The starting design was a nanobody set against an HPr family phosphocarrier protein from Oscillospiraceae.

Target: MTHVKVFFKSANDIKLFIHKLSGYDAAATIGDPENRVNAKSIIGIFSQDLSKPLTLNIDCDHCPEVLDDISEFIVKEDDR

Starting nanobody: QVQLQESGGGLVQAGGSLRLSCAASRSISSFSGMNWYRQPPGMQRELVATIFIGGSTNYADSVKGRFTISRDRARNTVYLQMNSLKPEDTGVYYCNAEEIPFDSLDSPDYWGQGTQVTVSS

Numbering is sequential along each chain, not by an antibody scheme. The binder's CDR2 lay along the target's F7–K9 loop, with F52 against target S10, A11, I14, F46 and L50. CDR3 covered the helix running through target A11, N12 and K15. All structures and binding effects here were computed, not measured.

Versus the starting design, the first candidate, N58V, was predicted to bind far better and became the incumbent. This CDR2 asparagine had touched target F7 and hydrogen-bonded to the backbone of F8 and L50. Valine kept only the F7 contact, suggesting that a nonpolar neighbor for that ring was worth more than the bonds.

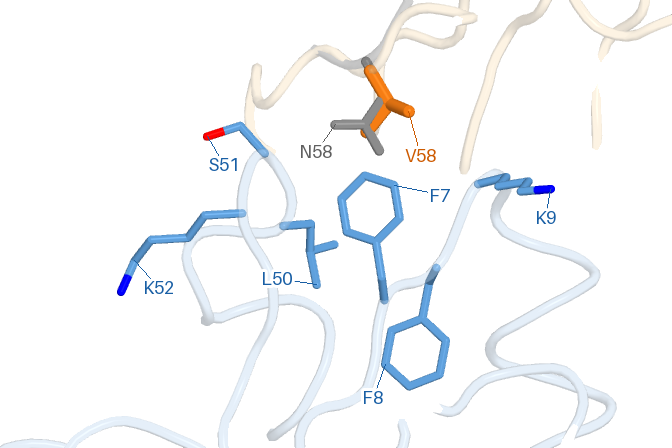
N58V near target F7, F8 and L50, with the old side chain gray, the new one orange and target residues blue. Here and below, any dashes link polar atoms that lie close in one sampled model; the discussion ignores those that don't recur across predictions.

The computed effect of T50N+F102L+D109L was a large drop in binding. In CDR2, N50 still bonded to the target's K9 backbone but lacked threonine's packing there. In CDR3, the leucines lost F102's contact with target I43 and D109's bond to N12. Any of these losses could have mattered.

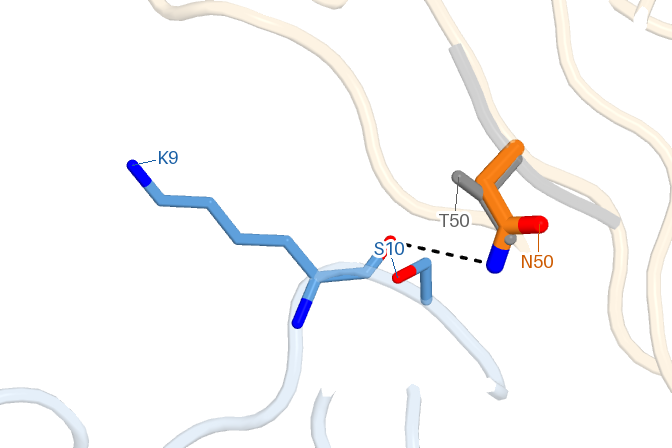
T50N beside target K9 and S10.

Following I100T, the target was expected to be bound far more weakly. I100 had no steady target contact, yet the threonine variant could not be placed reliably. Perhaps isoleucine supported CDR3's shape; the contacts don't say.

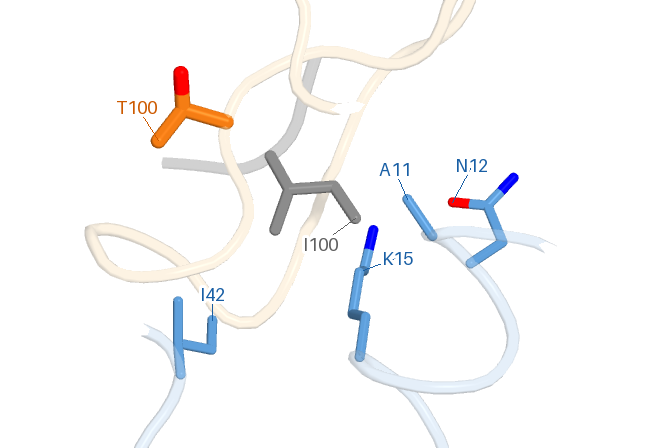
I100T laid onto the earlier pose, near target A11, N12, K15 and I42.

Versus the incumbent, T50V+I100L was predicted to bind far worse, and its pose was uncertain. Valine lacks the hydroxyl with which T50 bonded to the target's K9 backbone, while leucine shifts the branching at position 100. Either could have been responsible.

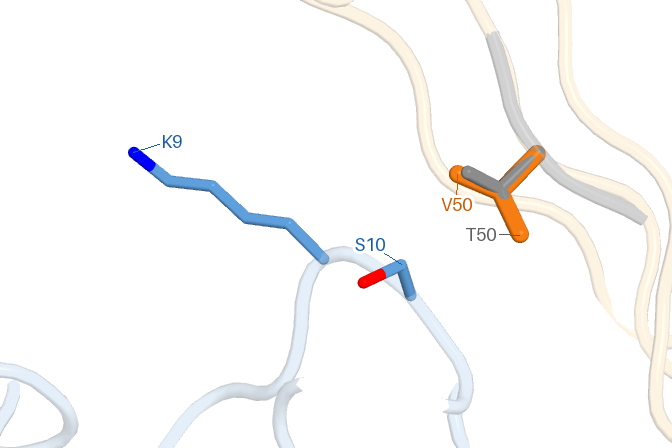
T50V laid onto the earlier pose, beside target K9 and S10.

G54N+P101S improved modelled binding and became the incumbent. Glycine had made no steady contact, whereas N54 in CDR2 hydrogen-bonded to the backbone of target F46 and Q48. CDR3 position 101 went from grazing target I42 to grazing K15 and I42, and binder E98 lost a bond to N12. The new backbone bonds are a plausible cause, though neither replacement was tried alone.

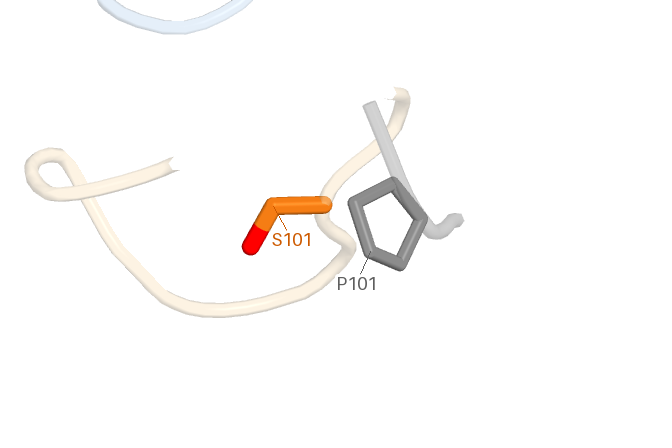
P101S, with no target residue near enough to draw.

Following S104T, the target was expected to be bound about equally well, so the incumbent stayed. Neither side chain at this CDR3 position steadily touched the target. Binder E98 and D109 gained bonds to target N12, and I100 met A11, without evident benefit.

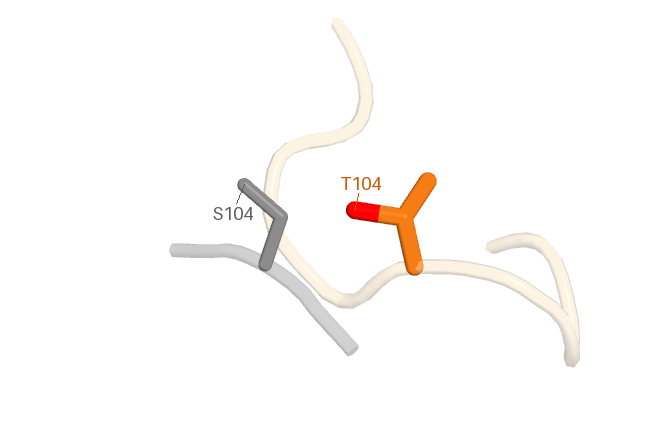
S104T, with the old binder laid onto the new pose and no target residue in drawing range.

Versus the incumbent, T50D+L105S was predicted to bind far worse, with no dependable pose. It put a charge where T50 met the target's K9 backbone and removed the CDR3 leucine lying against target L16 and H19. Both changes could be costly.

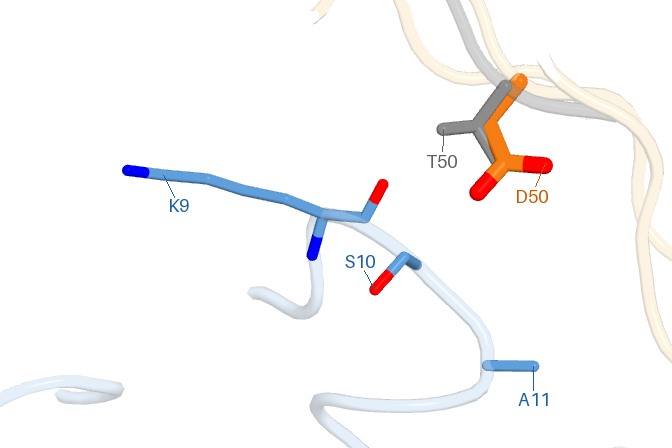
T50D near target K9, S10 and A11.

The computed effect of S32A+S104T+P108S was better binding, and all three were carried forward. In CDR1, alanine kept serine's contact with target F46, perhaps suiting the ring better without a hydroxyl. Positions 104 and 108 still made no steady contact. Binder E98 gained bonds to target S10 and N12, and I100 met A11. Since S104T alone had been neutral, one or both of the others probably contributed.

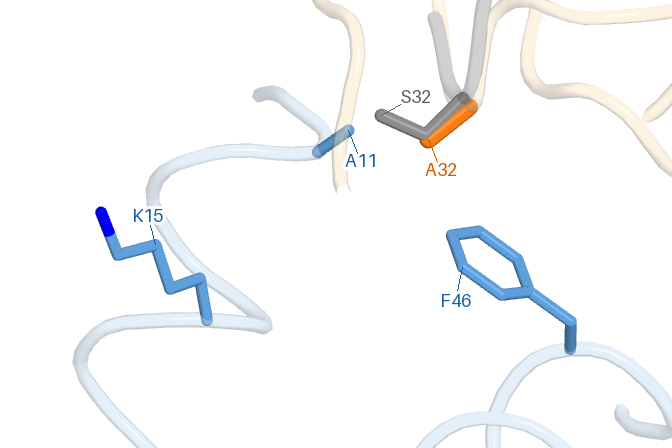
S32A near target A11, K15 and F46.

Following E98Y+D109R, the target was expected to be bound far more weakly. Tyrosine still lay against target A11 and N12 but lost glutamate's bonds to S10, A11 and N12, while arginine lost D109's bond to N12. Binder F52 and I100 also left A11, and N54 stopped packing against F46. Bulk, or a positive charge near target K15, may have disturbed the fit.

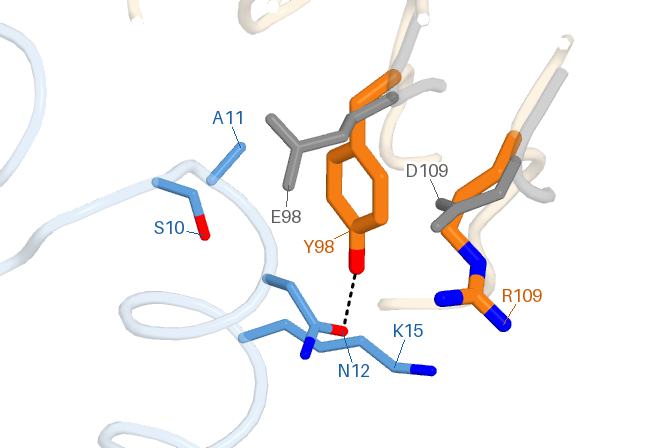
E98Y+D109R near target S10, A11, N12 and K15.

Versus the incumbent, G33N was predicted to bind far worse. This CDR1 glycine had only brushed target A11; asparagine pressed against it and bonded to its backbone. But the binder's A32–F46 and F52–A11 contacts and E98's bond to S10 disappeared, suggesting that the side chain crowded its neighbors.

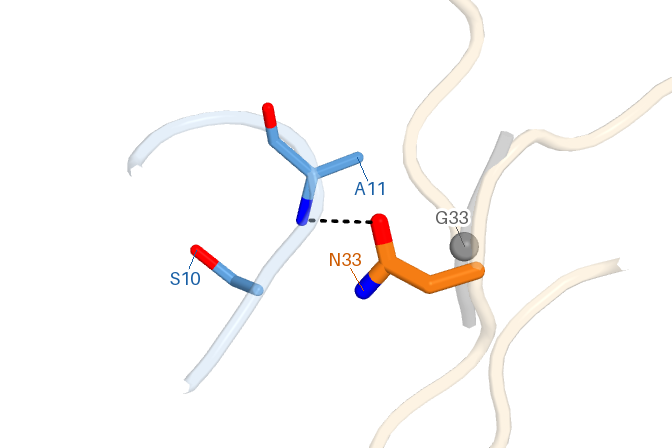
G33N beside target S10 and A11.

E98L left modelled binding about the same and was not kept. Leucine preserved the packing against target A11 and N12 without any of glutamate's hydrogen bonds. Binder D109 also lost its bond to N12, while I100 reached I42. Covering this helix end apparently mattered more than bonding to it.

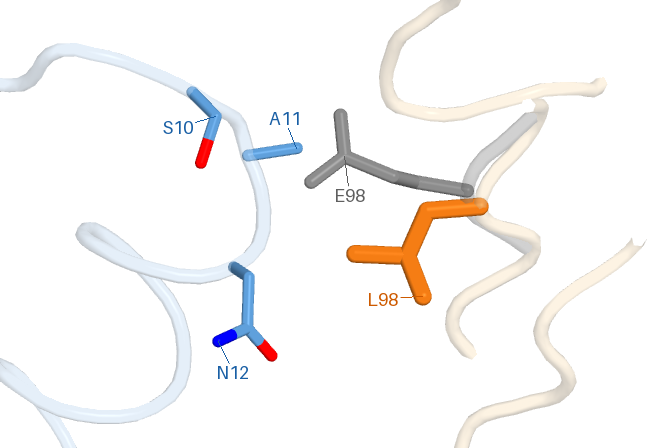
E98L beside target S10, A11 and N12.

Following A32N, the target was expected to be bound far more weakly, and no reliable pose emerged. Alanine had rested against target F46, where a polar amide may have been poorly accommodated.

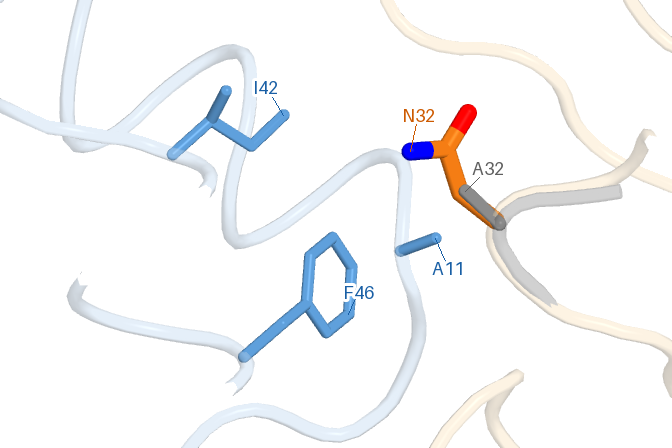
A32N laid onto the earlier pose, near target A11, I42 and F46.

Versus the incumbent, G33Q+D109S was predicted to bind far worse. Glutamine reached target S10 and bonded to A11's backbone, while serine lost D109's bond to N12. Binder L105 gained K15, but A32 left F46, and both L47's contact and T50's bond with K9 vanished. This again suggested crowding at position 33, though D109S may have contributed.

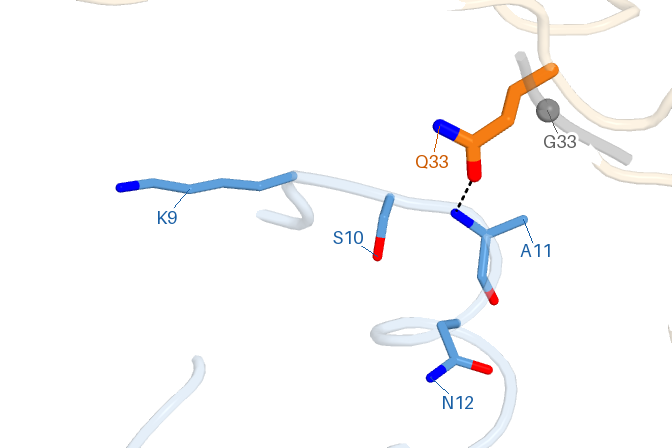
G33Q near target K9, S10, A11 and N12.

The computed effect of G33K+T50D was a steep fall in binding, with the pose unresolved. Charged side chains replaced both the glycine beside target A11 and the threonine bonded to K9's backbone, so their effects could not be separated.

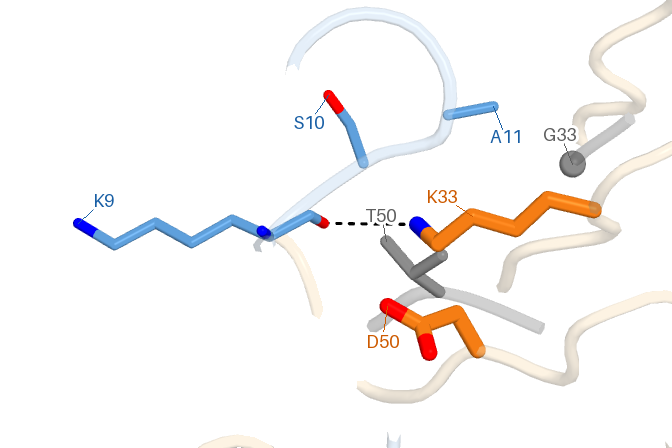
G33K+T50D near target K9, S10 and A11.

Following A32S+N54G+V58N, the target was expected to be bound far more weakly. These replacements restored three starting residues. S32 and N58 still touched target F46 and F7, but glycine gave up N54's contacts with F46 and Q48, and binder E98 and D109 lost bonds to S10 and N12. That supported the three incumbent residues as a group.

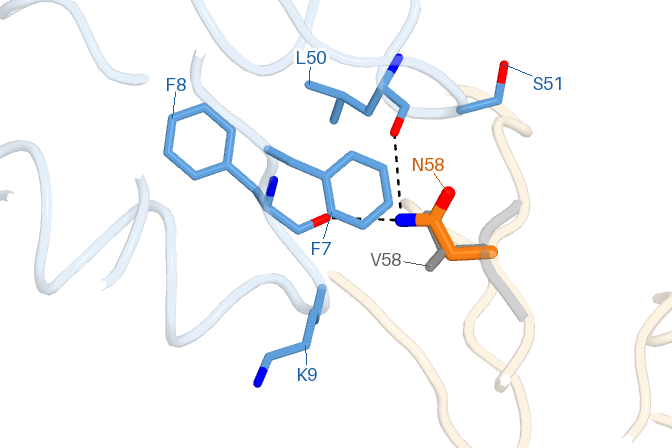
V58N near target F7, F8 and L50.

Versus the incumbent, A32W was predicted to bind worse. Tryptophan extended alanine's F46 contact to target A11 and I42, but binder N54 stopped packing against F46, I100 left A11, and E98 lost its bond to S10. The penalty was milder than asparagine's, perhaps because the ring suited this nonpolar patch while displacing its neighbors.

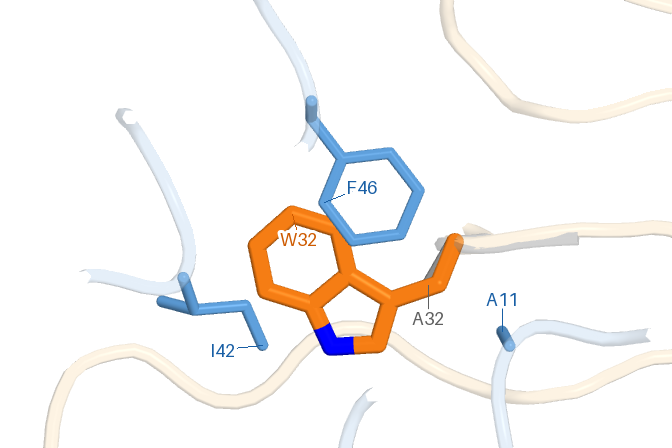
A32W near target A11, I42 and F46.

The best design overall carried S32A+G54N+N58V+P101S+S104T+P108S and was predicted, with a confident interface, to bind far better than the start.

Final nanobody: QVQLQESGGGLVQAGGSLRLSCAASRSISSFAGMNWYRQPPGMQRELVATIFINGSTVYADSVKGRFTISRDRARNTVYLQMNSLKPEDTGVYYCNAEEISFDTLDSSDYWGQGTQVTVSS

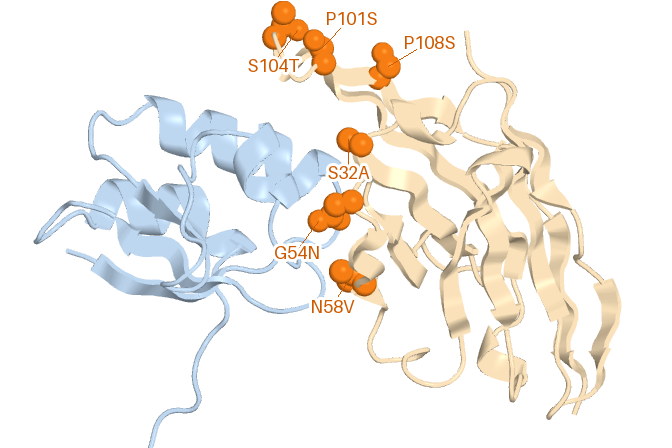
The final complex, target pale blue and binder pale orange, with side chains that differ from the start as orange spheres.

For this target, the predictions favored nonpolar cover for its hydrophobic surface. The clearest case was valine at binder position 58, against target F7. Binder A32, F52, I53 and F102 surrounded target F46, and L105 met I18 and I42, though several of these were never tested singly. The favored polar residues addressed the target's backbone: binder T50 at K9, N54 at F46 and Q48, and the unvaried S56 at L50. Position 98 accepted glutamate or leucine over target A11 and N12.

The predictions argued against adding a side chain at binder G33, putting an amide or a large ring at 32, or swapping I100 for threonine. Every candidate that replaced T50 or D109 also fared poorly, although always alongside other replacements. Extra contacts were no help in the models where they came at the expense of existing ones around target K9, A11 and F46.